# A helical minibinder on the strands of a single-stranded DNA-binding protein

The binder covered a surface made mostly of β-strands on a single-stranded DNA-binding protein from Sciscionella, where exposed aromatic and aliphatic side chains lay among charged ones.

Target sequence: MNQTVLTVVGNVATDPVLRKTAEQIPVANFRLASTERRFDKELGQWVDGDTLFIAVTSWRKLAERVGETLRTGDPVVVTGKIVTKSFEHEGNMRTVTEMTGYAIGPNIARCSVTVRRANHELEPVEWVPEVAA

Starting binder: GEKRKELLRKLREYKREKFEEMAKSAKKMIEKGKSADEIEEFIHYFTLDSMNKFLRKNGVKNKNLVFAVARYFSKFEEKKLKEFLKEVRERQ

This is the structural model for those sequences.
Amino acid sequence: MNQTVLTVVGNVATDPVLRKTAEQIPVANFRLASTERRFDKELGQWVDGDTLFIAVTSWRKLAERVGETLRTGDPVVVTGKIVTKSFEHEGNMRTVTEMTGYAIGPNIARCSVTVRRANHELEPVEWVPEVAA
Amino acid sequence: GEKRKELLRKLREYKREKFEEMAKSAKKMIEKGKSADEIEEFIHYFTLDSMNKFLRKNGVKNKNLVFAVARYFSKFEEKKLKEFLKEVRERQ
């Protein structure tokens, strides 16, 4: 098994498109841009370098979360496998390289994030919370 | 500025050309009885390939310009996907 796994830090370049296959499996597609940063000694500041542009496909629950959560511009970290897909057009085989996302999250170095945690069901039924909360 | 205006002009013409190519191929796939999933896959990868080639040919490296091109193709893909998939489902 020779999967190529990599991590890309960048920004969402297109709003995710969420759909379902004929088998009702959720799938979401978006594009990711990762721009290198280089320090320019003459300007005394960081400047943009080369950009990696790559499509990301996510499946099932991850796809649903992607569709609900991500929008163009969002800073993200994506870990996943890179694959080359083939398709035919006018009798010619063409190839496109994309990622299948395994883990996707906000890059909290670049944004403020609130995480909804799973467990708040332990409040007693008979316990009355403060009204001014 | 002037480079952004020229790029957008090239983008509109390129997109029109690629839509005609995609529509021709998708119609052939429908005639051959290809599934909705197969046509969705074709439209997705054809659009991605077309966009990547446009960015490469025009040397688009500026992040904001890459986003603008990507958004333009993404909206186009979504619109056309709905059209072709509706036709496929009506024929099956």
């Amino acid at each position: 098994m020779n999967q190529t796994v990599l991590t890309v830090v960048g920004n969402v370049a297109t709003d995710p498109v969420l759909r379902k296959t004929a088998e009702q499996i959720p799938v979401a597609n978006f594009r990711l841009a990762s721009t290198e940063r280089r320090f320019d000694k003459e300007l005394g500041q960081w400047v943009d370098g080369d950009t990696l542009f790559i499509a990301v496909t996510s499946w099932r629950k991850l796809a649903e979360r992607v569709g609900e959560t991500l929008r163009t511009g969002d800073p993200v970290v994506v870990t996943g496998k890179i694959v080359t897909k083939s398709f035919e057009h006018e009798g010619n085989m063409r190839t496109v390289t994309e990622m299948t996302g395994y883990a996707i999250g906000p890059n909290i170095a670049r944004c403020s994030v609130t995480v909804r945690r799973a467990n708040h069901e332990l409040e007693p039924v008979e316990w009355v919370p403060e009204v001014a909360a | 500025g002037e480079k952004r205006k020229e790029l957008l002009r090239k983008l509109r013409e390129y997109k029109r050309e690629k839509f005609e190519e995609m529509a021709k191929s998708a119609k052939k796939m429908i005639e051959k009885g290809k599934s909705a999933d197969e046509i969705e896959e074709f439209i997705h990868y054809f659009t991605l390939d077309s966009m990547n080639k446009f960015l490469r040919k025009n040397g688009v490296k500026n992040k904001n310009l890459v986003f603008a091109v990507a958004r333009y193709f993404s909206k186009f893909e979504e619109k056309k996907l709905k059209e072709f998939l509706k036709e496929v489902r009506e024929r099956q």

The 92-residue binder laid helix 2 across the target's R31, F53, F87 and V96. Helix 1 reached the target's H89, and helix 3 approached its N11 and A13. Every structure and outcome here came from prediction, with nothing measured at the bench. Each candidate made substitutions in the binder and was compared with the baseline, the best design up to that point.

## Helix 2 and its flanking contacts

D37L+L48F was predicted to diminish binding sharply. In the baseline, binder D37 hydrogen-bonded to the backbone of target A22, and L48 rested against target R31, A55 and V96. Leucine cannot make that bond and phenylalanine needs more room, but the candidate had no reliable pose in which to check either explanation.

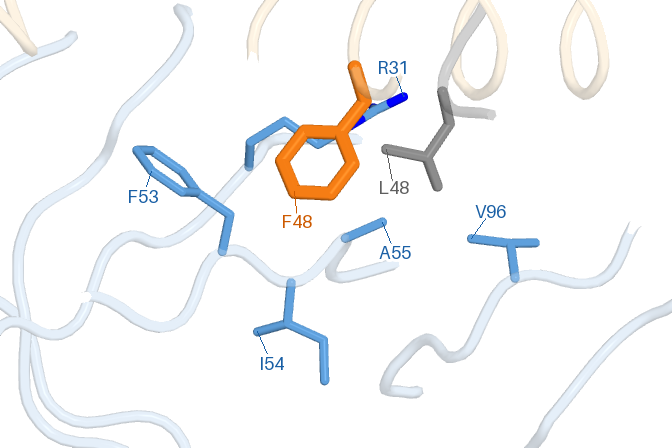
L48F near target R31, F53, A55 and V96, with the old side chain gray, the new one orange and target residues blue. Only one of the repeated predictions is pictured each time, with dashes for its possible hydrogen bonds; some don't hold up in repeat predictions, and the text doesn't count them.

For E40K+H44Q+L81P, the predicted effect was negative, and the binder's placement became uncertain. Binder E40 had formed a salt bridge with target R19, H44 had leaned on target N29, and L81 had grazed target R19. The charge reversal or a proline in helix 3 could each have contributed.

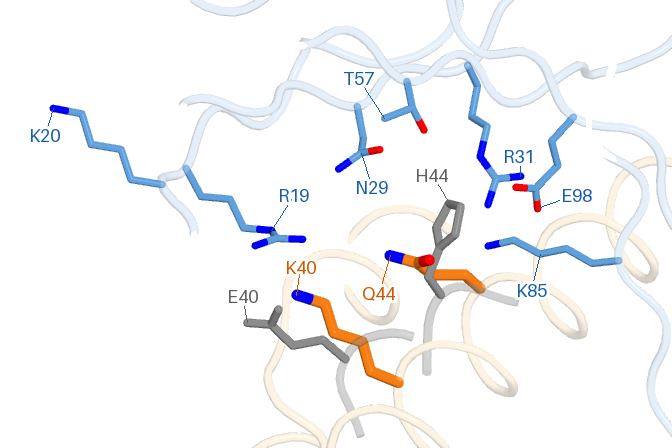
H44Q and E40K with target R19, N29, R31 and E98.

F46Y+L48F+K61N was predicted to destabilize the complex severely. Binder F46 had packed against target F87 and H89, while K61, in a loop, had hydrogen-bonded through its backbone to target T51. No dependable pose emerged, and L48F again came with other changes.

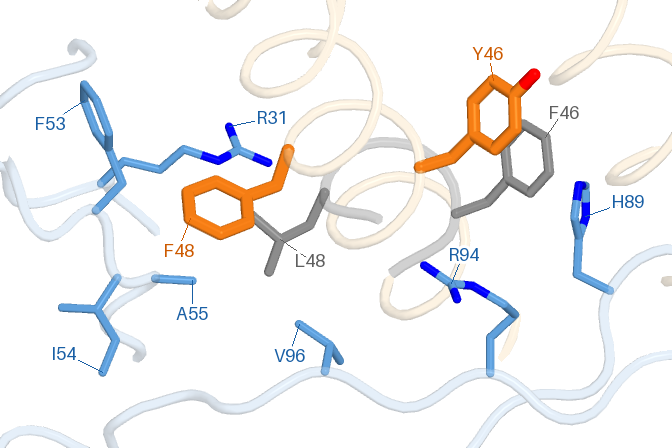
L48F and F46Y among target R31, F53, H89 and V96.

Y45D+L48M+L81A was predicted to be deleterious, with the docking left unresolved. Binder Y45 had covered target K85, F87 and V96 and hydrogen-bonded to target E98. Aspartate would remove the ring and put a negative charge near that glutamate, plausibly a greater disturbance than methionine at 48 or alanine at 81.

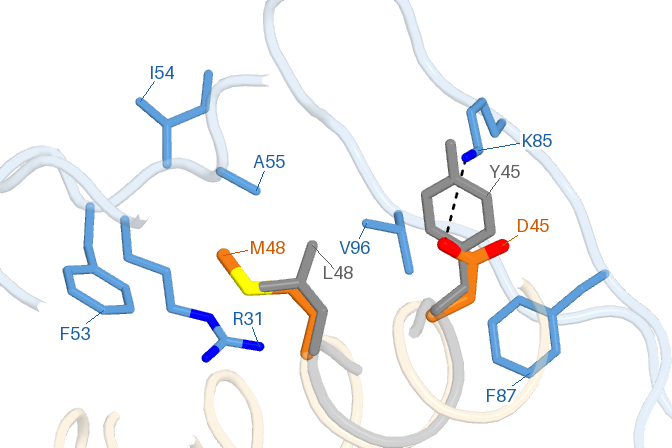
Y45D and L48M beside target R31, K85, F87 and V96.

D37S+D49E+E77N was predicted to diminish binding. Besides altering the residue bonded to target A22, it touched two salt bridges, binder D49 to target R94 and binder E77 to target R31. Glutamate keeps the charge at a longer reach and asparagine loses it, but the model could not place this candidate convincingly.

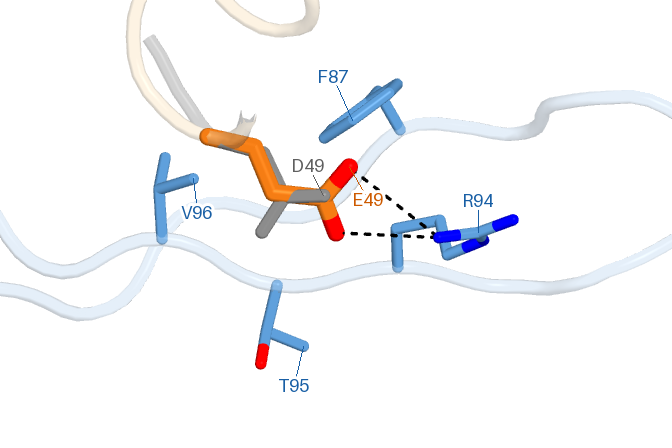
D49E near target F87, R94 and V96.

The predicted effect of H44E+F67L was negative. Binder H44 had met target N29, and the F67 ring had spanned target N11, A13 and A33. Leucine might cover that patch less fully, though the new contacts could not be read with confidence.

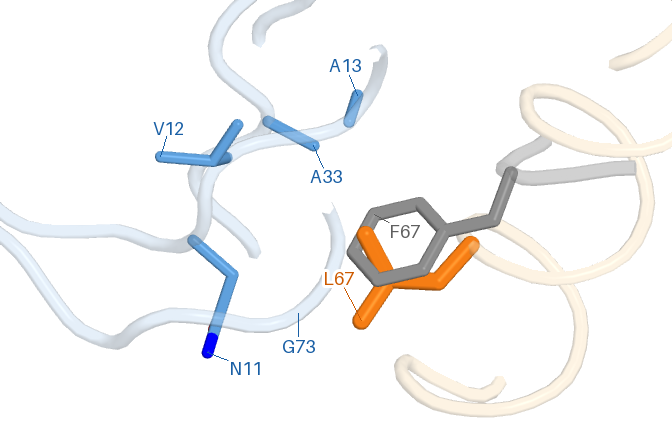
F67L with target N11, A13, A33 and G73.

L48F+E77Q was predicted to be strongly deleterious and gave no trustworthy pose. Both binder positions had contacted target R31, one by packing and one by charge. A large loss had now accompanied L48F with three different sets of partners, suggesting that the ring fitted poorly.

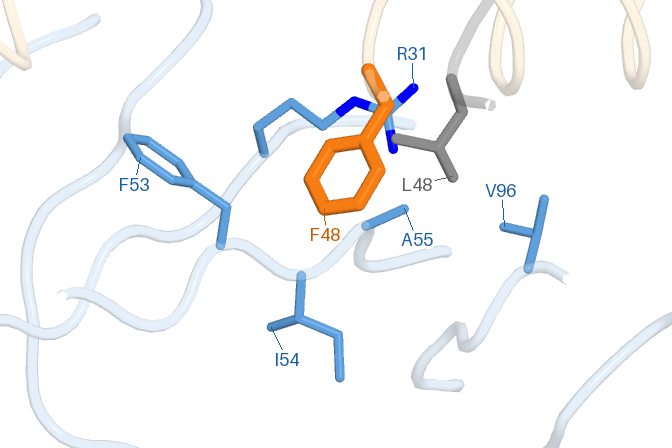
L48F against target R31, I54, A55 and V96.

E40R+L48K was predicted to destabilize the complex markedly. It put positive charges where binder E40 had paired with target R19 and L48 had packed beside target R31. Repulsion was a reasonable inference, although the pose was too uncertain to show it.

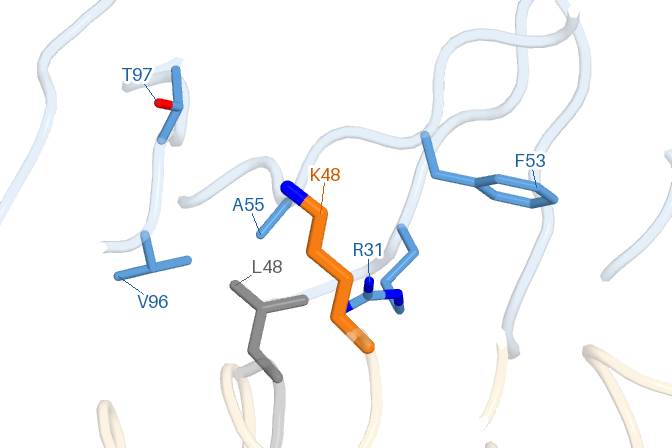
L48K with target R31, F53, A55 and V96.

## Along helix 2 and out to helix 1

K53Q+L55V was predicted to boost binding greatly and became the baseline. Binder K53 had sat near the like charge of target R94, whereas neutral Q53 only brushed it. V55 kept the leucine's contact with target F53. Elsewhere, binder H44 and T47 gained hydrogen bonds to target R31, while the D37 bond to target A22 and the E40 bridge to target R19 disappeared. Less repulsion and a smaller side chain may together have let the helix settle differently.

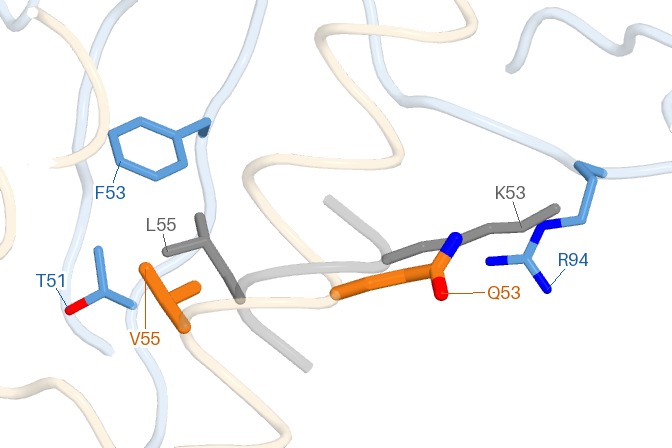
L55V and K53Q with target T51, F53 and R94.

Y45L+L48I+R56F was predicted to be deleterious. Binder L45 still packed on target K85, F87 and V96 but could not hydrogen-bond to E98. I48 lost target R31 and F53, and F56 shed the arginine's proximity to target R94 without finding a steady partner. The pose shifted, restoring the bridge to target R19 but breaking the binder's H44 and T47 bonds to target R31.

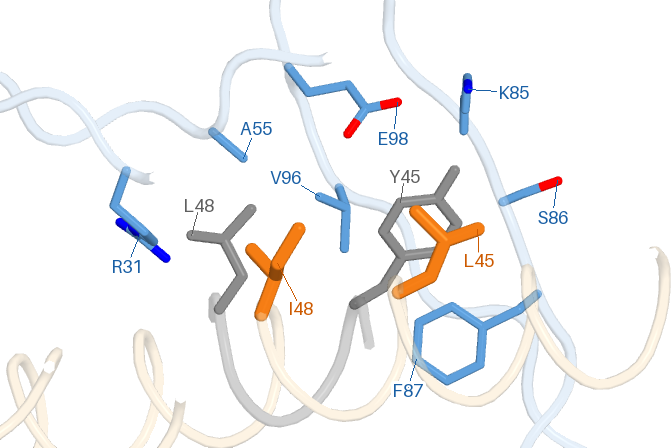
L48I and Y45L among target R31, A55, F87, V96 and E98.

For E21S+K27R+E41K the predicted effect was positive, and all three substitutions were carried forward. Binder E21 had hydrogen-bonded to target H89 while lying near the like-charged E90; S21 bonded to both. Neither R27 nor K41 made lasting target contact, so serine was the likeliest contributor, though it was not tested alone. The gain came despite losing the bonds from binder Y45 to target E98 and from binder T47 to target R31.

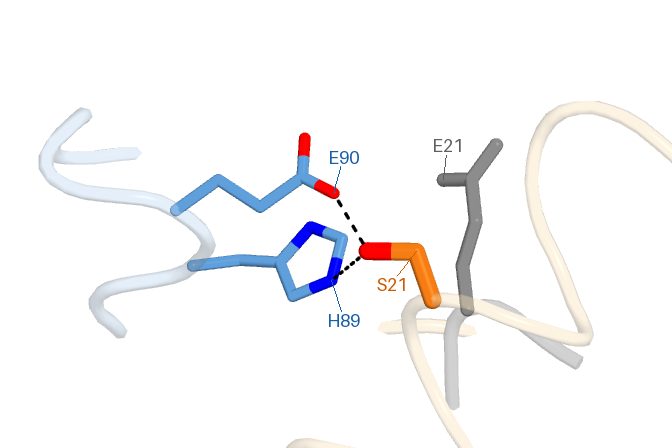
E21S beside target H89 and E90.

F46Y+V88A was predicted to be neutral, leaving the baseline unchanged. Binder Y46 packed against target F87 and H89 as phenylalanine had, and position 88 had no steady contact either way. The added hydroxyl appeared to be tolerated, making F46Y a less likely cause of the earlier loss with L48F+K61N.

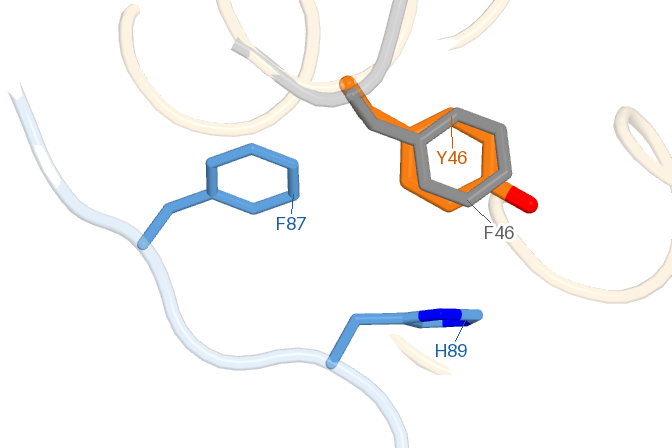
F46Y against target F87 and H89.

## Helix 3, the loop and the region around target F53

A70P+E77Y was predicted to diminish binding. Binder P70 retained the alanine's contacts with target A13 and F53, but Y77 gave up the salt bridge to target R31, and binder K63 lost its hydrogen bond to target N11. Proline may also have strained the helix.

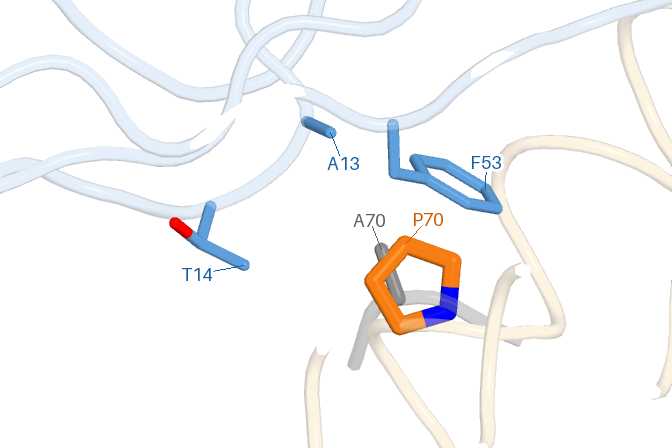
A70P near target A13, T14 and F53.

D49Y+K61N+A70L was predicted to destabilize the complex substantially. Binder Y49 still touched target F87 and R94 but lost the salt bridge and the contact with V96. N61 left target G49 and the like-charged R38, barely reaching T51, while the larger L70 extended to target R31. Binder H44 lost its bond to that arginine, and N52 its bond to the backbone of target F53.

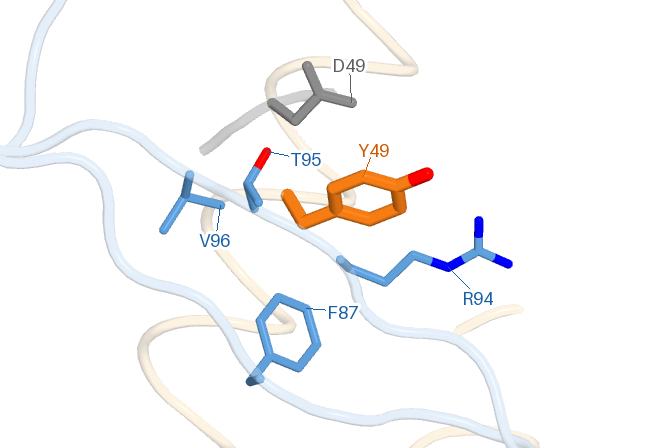
D49Y with target F87, R94 and V96.

The predicted effect of K61Q+A70V was strongly negative. Binder Q61 only skimmed target G49, D50 and T51, and V70 added contact with target R31. The same H44 and N52 hydrogen bonds vanished. Extra bulk at 70 might have displaced the binder, but both this and the preceding candidate also replaced K61.

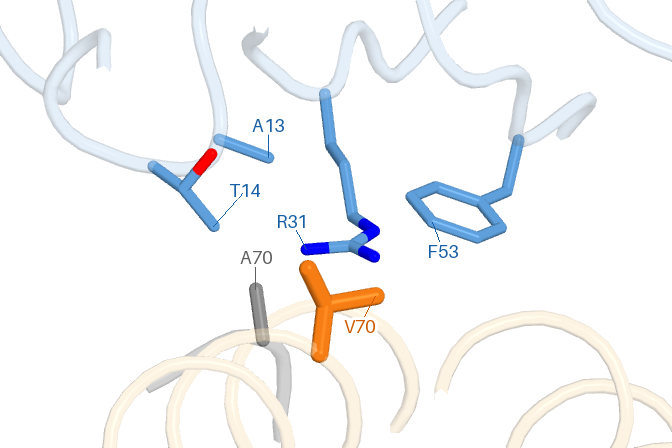
A70V among target A13, R31 and F53.

N52D+R56K was predicted to be highly deleterious. Binder N52 had packed on target F53 and bonded to its backbone; D52 instead formed a salt bridge with target R31. Position 56 had no steady partner before or after. Binder H44 lost its bond to R31, and L48 lost target F53 and V96. Aspartate lacks the amide's hydrogen-bond donor, and its new pairing may have disrupted the surrounding arrangement.

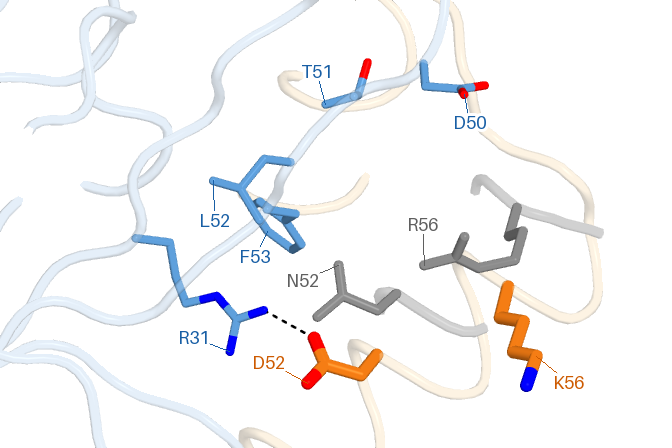
N52D and R56K with target R31, T51, L52 and F53.

L48Y+V66E was predicted to diminish binding steeply. Binder Y48 reached further, hydrogen-bonding to the backbone of target A55 and T97, and E66 bonded to target T51. Yet both lost the contact their predecessors had made with target F53, as did binder N52, and H44 again let go of target R31. The new polar bonds apparently could not compensate.

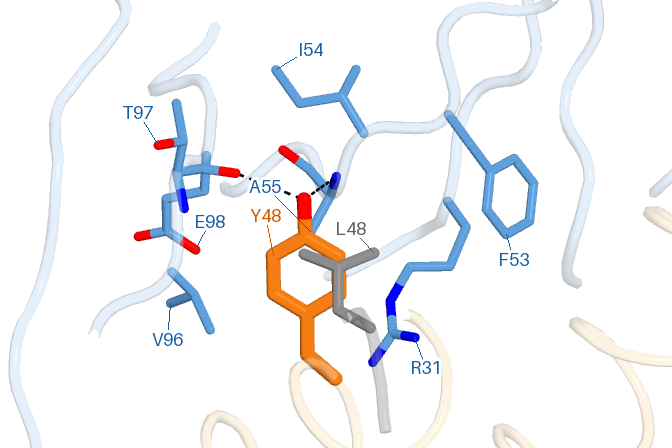
L48Y among target R31, F53, A55, V96 and T97.

N52G+K61E+E77D was predicted to destabilize the complex profoundly, and its pose was unreliable. Glycine removed the side chain that had engaged target F53, and aspartate shortened the reach toward target R31. Glutamate at 61 might have complemented target R38, but that region also held the acidic target residues D48 and D50.

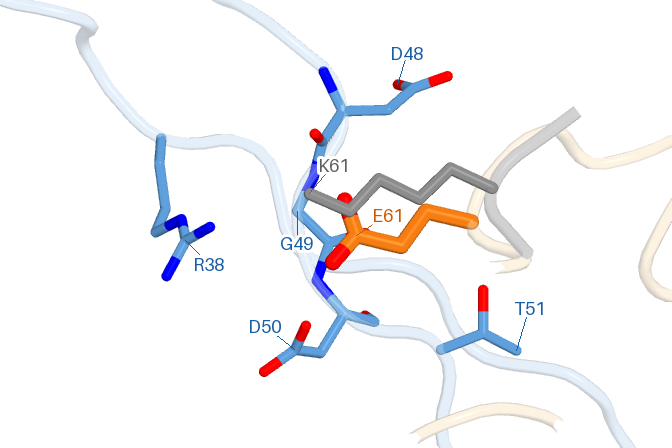
K61E, laid onto the earlier design's pose, near target R38, D48, G49 and D50.

## The whole interface

The best design combined K53Q+L55V with E21S+K27R+E41K. It was predicted to bind far better than the start, with a confidently modelled interface.

Final binder: GEKRKELLRKLREYKREKFESMAKSARKMIEKGKSADEIEKFIHYFTLDSMNQFVRKNGVKNKNLVFAVARYFSKFEEKKLKEFLKEVRERQ

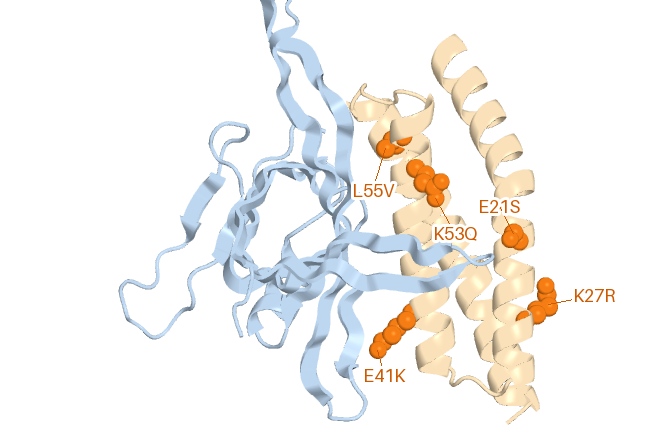
The final complex, with the target pale blue, the binder pale orange and side chains that differ from the start as orange spheres.

Substitutions always came in groups, so preferences at single positions remained inferences. The predictions favored covering target F53 with compact nonpolar binder side chains, namely L48, M51, V55, V66 and A70, alongside the backbone-bonding amide of N52. They favored aromatic rings on either side: binder F42, Y45 and phenylalanine or tyrosine at 46 against target F87, and binder F67 over target N11 and A13.

Among polar contacts, the predictions favored binder H44 and E77 engaging target R31, binder D49 pairing with target R94, and uncharged polar residues at binder 53 and 21, where like charges had faced target R94 and E90. They disfavored candidates that enlarged A70, replaced L48 or K61, or traded away the packing on target F53 and the H44 bond to target R31, even when new hydrogen bonds or salt bridges appeared in exchange.